# Reading a minibinder interface on a Lysobacter DUF4189 protein

The target is a DUF4189 domain-containing protein from an unclassified Lysobacter, possibly one domain of it. Its binding site comprises an exposed β-strand, neighboring strands and loops, and a helix. The binder has 83 residues. All structures here, and all judgments of stronger, weaker or unchanged binding, come from calculation rather than experiment.

Target sequence: MKAWCYVLLIGLASSGAVRAEQGCPAGLAPIGQAPGPICVPQPGYGLGAPSSSQPSQPQPRGPQWQSRFGAMSIDYTRGKLGTAANMANTRKAEKAAIAQCRANGGDDSSCKKNLLSWGNGCGVVAWGASFAAMRSGASVDAAASEALQVCGQNTGDCQIYYSGCSYPVQY

Starting binder: DRTVELDVAGYGELRVHVFESDDRLVVRASGAESREELRDLAEAAKEAIERRFGEEEGWTIRSFSLQGHDGEYLAEFNLEREQ

Modelled complex:
């Protein structure tokens, strides 16, 4: 029995909660020039930028930001997860997450019905003995705290199973 | 949590649930009957939320989510206030 392999994988998932991509502390330069911080809310980002204006504007004078989106899809009965991050819009993120959920063995109807997508933030799945919770938030820490709380209200042995961030990018 | 009524373009008065803590505000809107409708509702609600909580109370939307679970749909907005 390779119980050790499972422990390593779980440890990786829980301890590796994505140090590099998480931590959305510094709003300052999330203008994000350096591989640093993140996502402090600037009134400039929003839900799907395209509804505002056509790009008929002259050449932009400063950096412009484009929203990024992610999604998570779970077939709860079969215990299958699909995810996507850094997608151009929620529809693309959702389709990709559903496709991965199905490729992992999830039922099409369940993968389509149990779907969370988000913009300019992070998604997290907490998984326990008999329950899984999907949450999103502005940072991994915020989403993970809520996911673990929801999971723990319903079952024991909750751990972070997935985390992924989709922060705005400069173009 | 509390209930607030927002004047949402195309939807009239929409009741949303608001949870507030020290520097966070979570606004949840429901009532969509499909994922397509959920997207439309969230886009319209975003503007109303910005007017009601942003311009008057200093909250800023940091992120949002569109969630479906077994045919029930929820849009959630996470707001933070500048110190």
């Amino acid at each position: 029995m390779k119980a050790w392999c499972y422990v390593l994988l779980i440890g990786l998932a829980s301890s590796g909660a994505v140090r590099a991509e998480q931590g959305c502390p510094a709003g300052l330069a999330p203008i994000g020039q350096a591989p640093g911080p993140i996502c402090v809310p600037q009134p400039g980002y929003g839900l799907g930028a395209p509804s505002s204006s056509q790009p008929s504007q002259p050449q932009p004078r400063g950096p412009q930001w484009q929203s990024r989106f992610g999604a998570m899809s779970i077939d709860y009965t079969r215990g299958k997860l699909g995810t996507a991050a850094n997608m151009a819009n929620t529809r693309k993120a959702e389709k990709a997450a559903i496709a991965q959920c199905r490729a992992n063995g999830g039922d099409d109807s369940s993968c389509k019905k149990n779907l969370l997508s988000w913009g300019n933030g992070c998604g997290v799945v907490a998984w326990g003995a008999s329950f899984a919770a999907m949450r999103s938030g502005a940072s991994v820490d915020a989403a993970a705290s809520e996911a673990l709380q929801v999971c723990g209200q319903n079952t024991g042995d909750c751990q972070i199973y997935y985390s992924g961030c989709s922060y705005p990018v400069q173009y | 949590d509390r209930t607030v009524e927002l004047d949402v373009a195309g939807y009239g008065e929409l009741r949303v649930h608001v949870f507030e803590s020290d520097d966070r505000l979570v606004v949840r809107a429901s009532g969509a009957e499909s994922r397509e409708e959920l997207r439309d509702l969230a886009e319209a609600a975003k503007e109303a939320i910005e007017r009601r909580f942003g311009e008057e109370e200093g909250w800023t939307i940091r992120s949002f989510s569109l969630q479906g679970h077994d045919g029930e749909y929820l849009a959630e907005f996470n707001l933070e206030r500048e110190q």

The binder's fourth strand pairs with the target's exposed strand, while its first helix faces the target helix. Each design is compared with the parent, the best design so far. Mutated residues belong to the binder, and their partners to the target.

## The helix and the paired strand

Design 1. Helix residue Arg35 forms a salt bridge with Glu94, packs against Glu94 and Leu115, and hydrogen-bonds to Ser117 and the Leu115 backbone. What does R35L do?

Prediction: It is expected to reduce affinity sharply, and no reliable binding arrangement emerges. Leucine probably fails to replace arginine's polar bonds.

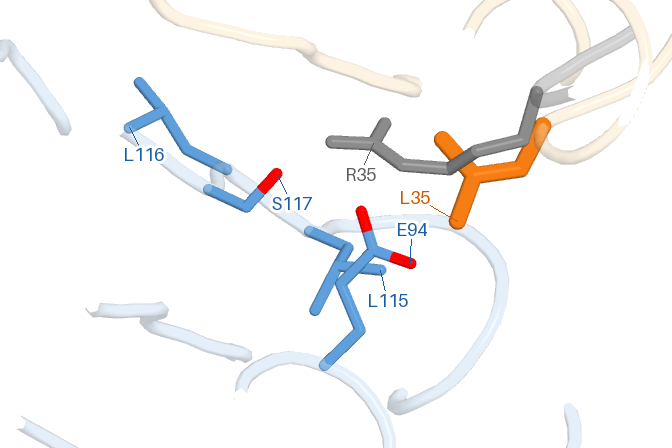
R35L beside Glu94, Leu115 and Ser117, with the old side chain gray, the new one orange and target residues blue. These views use one predicted model apiece and draw its polar contacts as dashes; some don't hold up in repeat predictions, and the text doesn't count them.

Design 2. Helix residue Lys46 has no stable partner. On the fourth strand, Gly68 pairs with the Leu115 backbone, and His69 pairs with Lys113 and rests against Tyr76. How do K46Y, G68S and H69N fare together?

Prediction: The design comes out ahead and becomes the parent. Tyr46 finds no partner, Ser68 keeps the backbone bond, and Asn69 only grazes Tyr76, Lys113 and Asn114. The binder shifts, and Arg35 stops packing against Glu94. These contacts do not explain the gain, and no single mutation can be credited.

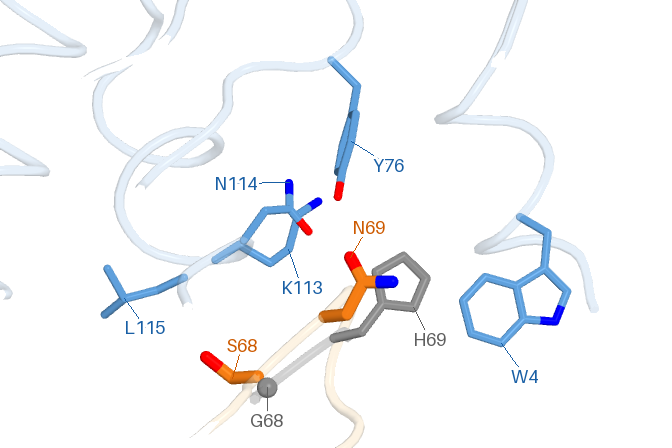
G68S and H69N near Tyr76, Lys113, Asn114 and Leu115.

Design 3. Strand residue Phe64 pairs with the Gly119 backbone and originally lies against Phe69, Thr90 and Gly119. What follows from F64W?

Prediction: It outperforms the parent in silico and is carried forward. The binder moves, and Trp64 keeps the backbone bond while covering Phe69, Gly119 and Asn120. The broader ring may suit this surface better.

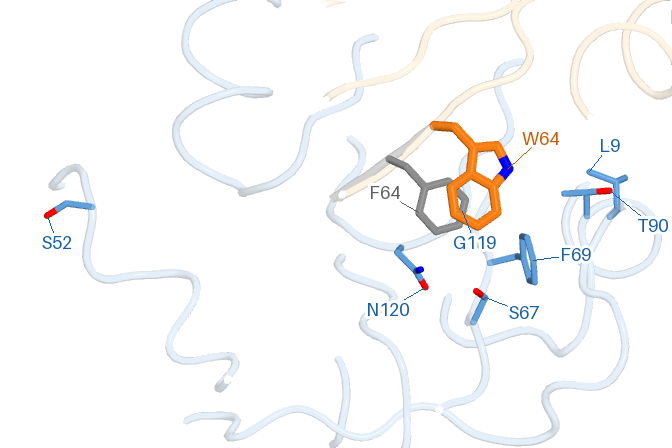
F64W with Phe69, Thr90, Gly119 and Asn120.

## The periphery and the central contacts

Design 4. Helix residue Ala42 makes no lasting target contact. Does A42I change matters?

Prediction: Computed affinity stays about level, so the parent stands. Ile42 also lacks a partner, which probably leaves its bulk unused. The binder shifts, and Ser63 loses its hydrogen bond to the Ala138 backbone.

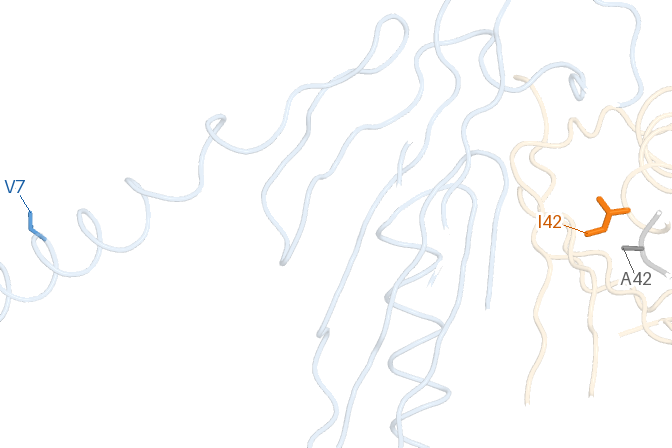
A42I with target Val7.

Design 5. Third-strand Arg28 forms a salt bridge with Glu146 but sits near the like-charged Arg135. Loop residue Glu33 has no steady partner, and Trp64 covers Phe69, Gly119 and Asn120. What of R28E, E33D and W64S?

Prediction: The combination is strongly disfavored by the calculation. In the shifted complex, Glu28 and Asp33 hold no contacts, and Ser64 retains only its backbone bond. Losing the ring, the salt bridge or both could be responsible.

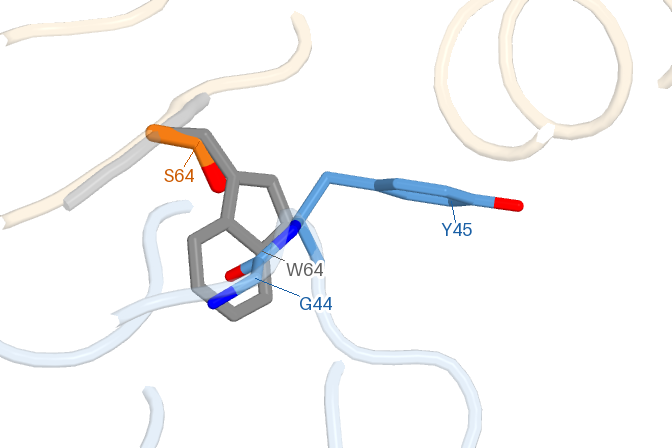
W64S with Gly44 and Tyr45, the parent superimposed on the new pose.

Design 6. Arg35 engages Glu94, Leu115 and Ser117. How does R35K, which keeps the charge, compare?

Prediction: It comes out behind. The binder shifts, and Lys35 preserves the Glu94 salt bridge but loses Leu115 and Ser117. Charge alone seems insufficient here.

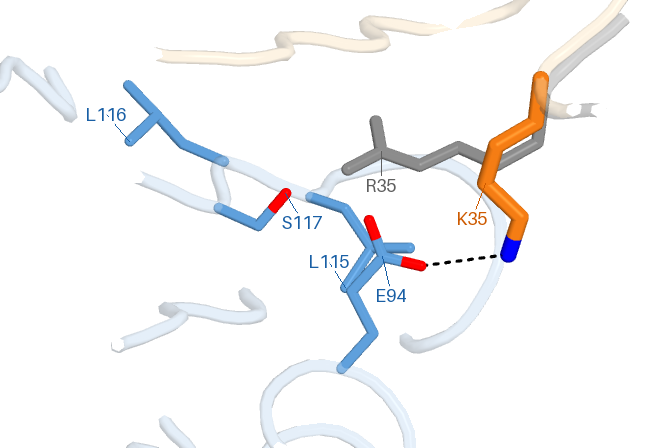
R35K beside Glu94, Leu115 and Ser117.

Design 7. Arg28 lies by Glu146 and Arg135, while Glu33 and helix residue Glu43 lack stable partners. What happens with R28N, E33R and E43R?

Prediction: The design underperforms badly in silico. The binder repositions, Asn28 and Arg33 hold no contacts, and Arg43 just brushes Gly48. The lost Glu146 salt bridge or the added positive charge may contribute, but neither is tested alone.

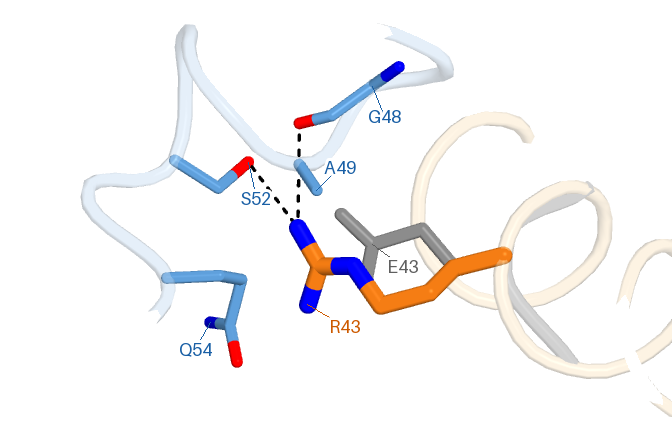
E43R with Gly48, Ala49, Ser52 and Gln54, the parent superimposed on the new pose.

Design 8. Ala42 has no steady partner. What does an aromatic ring, A42F, bring?

Prediction: The calculation finds little difference, and the parent is kept. Phe42 makes no lasting contact, and the shifted binder again loses the bond between Ser63 and Ala138. This position appears to contribute little.

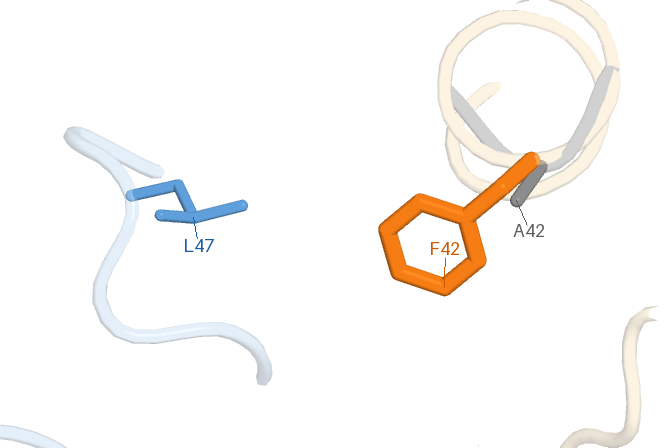
A42F with target Leu47.

Design 9. Second-strand Tyr11 has no stable contact, Arg35 engages Glu94, Leu115 and Ser117, and helix residue Glu36 forms a salt bridge with Arg91. How do Y11R, R35K and E36Q perform?

Prediction: They are expected to reduce affinity. The binder shifts, Arg11 finds no partner, Lys35 holds only Glu94, and Gln36 hydrogen-bonds to Arg91 in place of the salt bridge. R35K is disfavored alone, so it may account for the decline.

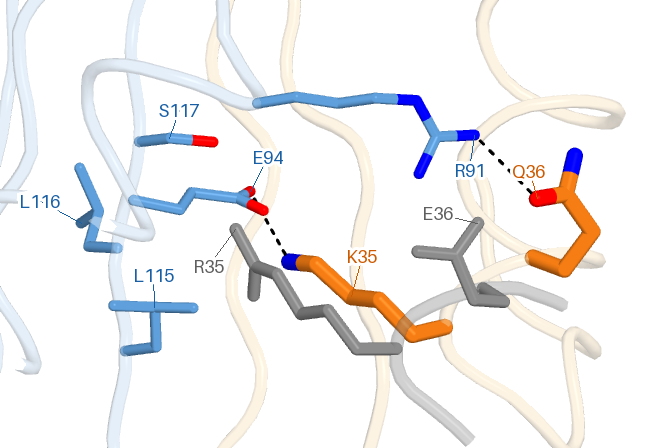
R35K and E36Q near Arg91, Glu94, Leu115 and Ser117.

Design 10. Besides the contacts of Arg35, the parent has hydrogen bonds from strand residues Ser63 and Leu66 to the backbones of Ala138 and Ser117, respectively. What is the effect of R35E, S63V and L66W?

Prediction: The design falls far behind, and the complex cannot be modelled with confidence. Glu35 would plausibly repel Glu94, though valine's missing hydroxyl or tryptophan's bulk could also matter.

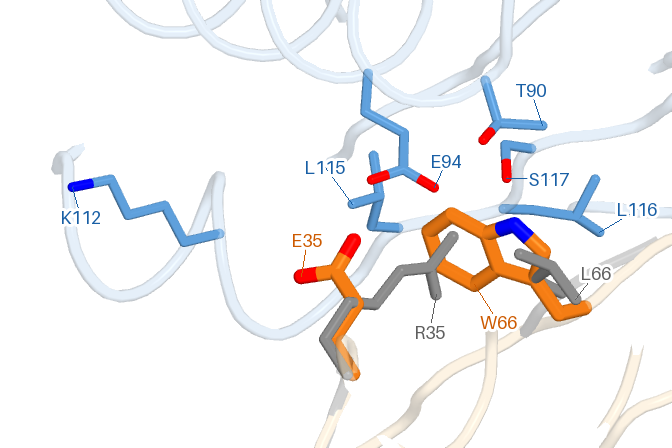
R35E and L66W with Thr90, Glu94, Leu115 and Ser117, overlaid on the parent's pose.

## The ends of the paired strand

Design 11. Helix residue Glu47 lacks a partner, Trp64 covers Phe69, Gly119 and Asn120, and loop residue Asp70 hydrogen-bonds through its backbone to Lys113 and Asn114. What do E47Y, W64Q and D70W yield?

Prediction: The set is disfavored by the calculation. Tyr47 makes no steady contact, and Gln64 keeps only its backbone bond. Trp70 packs against Ser110, Lys113 and Asn114 while still bonding to the latter two. As the binder moves, Gln67 gains a hydrogen bond to the Met134 backbone, and Asn69 to Tyr76. These additions may not offset losing the ring at 64.

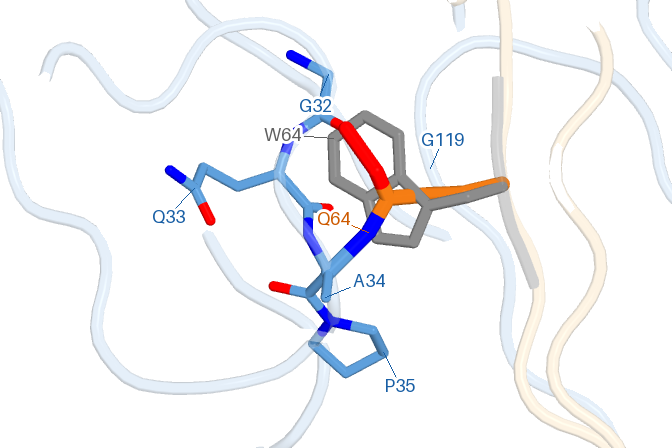
W64Q with Gln33, Ala34, Pro35 and Gly119, the parent superimposed on the new pose.

Design 12. Ser63 hydrogen-bonds to the Ala138 backbone. How does S63N fare?

Prediction: It is expected to enhance affinity and becomes the parent. Asn63 hydrogen-bonds to Ser136 and the backbones of Asn120 and Gly137, and packs against Gly137 and Ala138. The binder shifts, and Ser65 loses its bond to Ser136. The amide, both donor and acceptor, seems well placed to bridge these target segments.

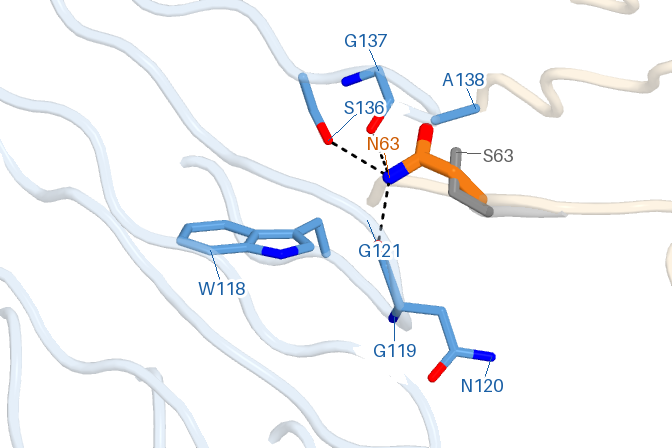
S63N among Asn120, Ser136, Gly137 and Ala138.

Design 13. Asn63 now links Asn120, Ser136, Gly137 and Ala138. What does N63H do?

Prediction: It comes out far behind. Yet His63 keeps those partners and adds packing against Trp118, while Ser65 loses contact with Leu116. The contacts do not explain so large a drop, although the ring may fit less comfortably.

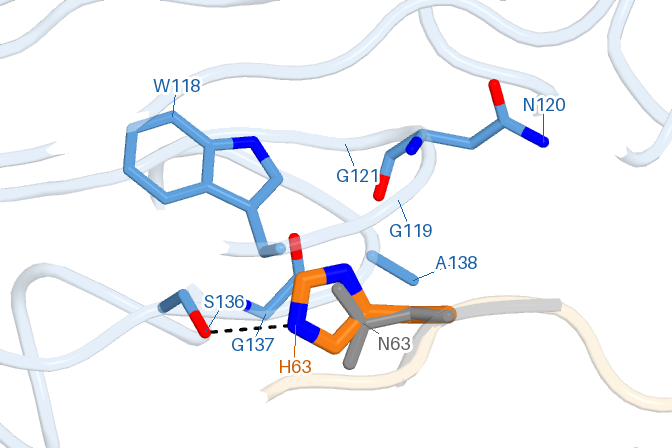
N63H with Trp118, Asn120, Ser136, Gly137 and Ala138, the parent superimposed on the new pose.

Design 14. Asn69 lightly touches Lys113 and Asn114. What comes of the negative charge introduced by N69D?

Prediction: Modelled affinity is essentially unchanged, and the parent stays. Asp69 makes the same faint contacts and no salt bridge with Lys113, so its charge probably goes unused.

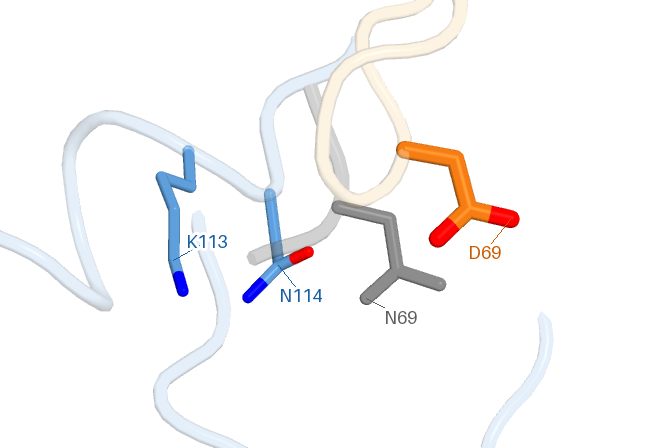
N69D beside Lys113 and Asn114.

Design 15. Arg35 engages Glu94, Leu115 and Ser117, strand residue Arg62 rests on Ala138, and Trp64 now covers Phe69 and Gly119. How do R35H, R62K and W64Y compare?

Prediction: The design ties with the parent in silico and is not adopted. His35 hydrogen-bonds to Glu94 and packs against it and Leu115. Lys62 and Tyr64 keep their predecessors' contacts, and Leu66 gains packing against Thr90. The replacements seem to fill similar roles, though gains and losses could cancel.

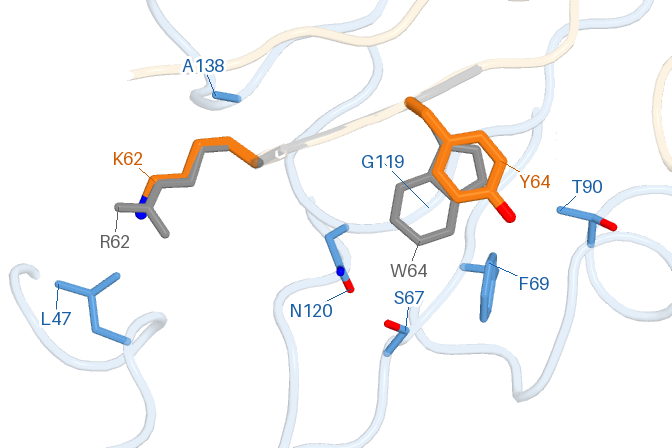
R62K and W64Y with Phe69, Thr90, Gly119 and Ala138.

## What the target wants

The best is design 12, carrying K46Y, S63N, F64W, G68S and H69N. It comes out far ahead of the starting binder in the prediction, with a confidently modelled interface.

Final binder: DRTVELDVAGYGELRVHVFESDDRLVVRASGAESREELRDLAEAAYEAIERRFGEEEGWTIRNWSLQSNDGEYLAEFNLEREQ

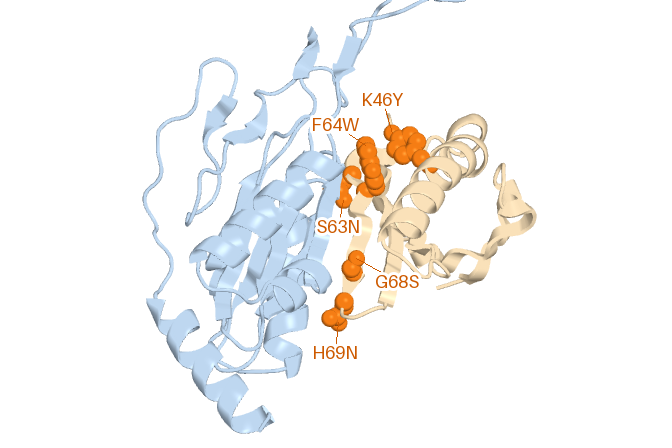
The final complex, with the target pale blue, the binder pale orange and side chains differing from the start as orange spheres.

The predictions favor a binder strand paired through positions 64, 66, 68 and 70 with the target backbone from Gly119 to Lys113. Position 63 does best with asparagine's compact amide. Position 64 suits an aromatic ring against target Phe69 and Gly119, with tryptophan ahead of phenylalanine and tyrosine tolerated in combination.

On the binder helix, position 35 favors a side chain that both bonds to Glu94 and packs against Leu115: arginine, or possibly histidine. Binder Glu36 and Arg39 add salt bridges to Arg91 and Glu94, respectively, and binder Glu76 pairs with Arg135, though none is tested alone.

The calculations argue against leucine or lysine at 35 and histidine at 63. Glutamate at 35, nonaromatic polar residues at 64 and replacements for Arg28 are also suspect, but only from combined mutations. Extra bulk at 42 and negative charge at 69 bring no predicted benefit.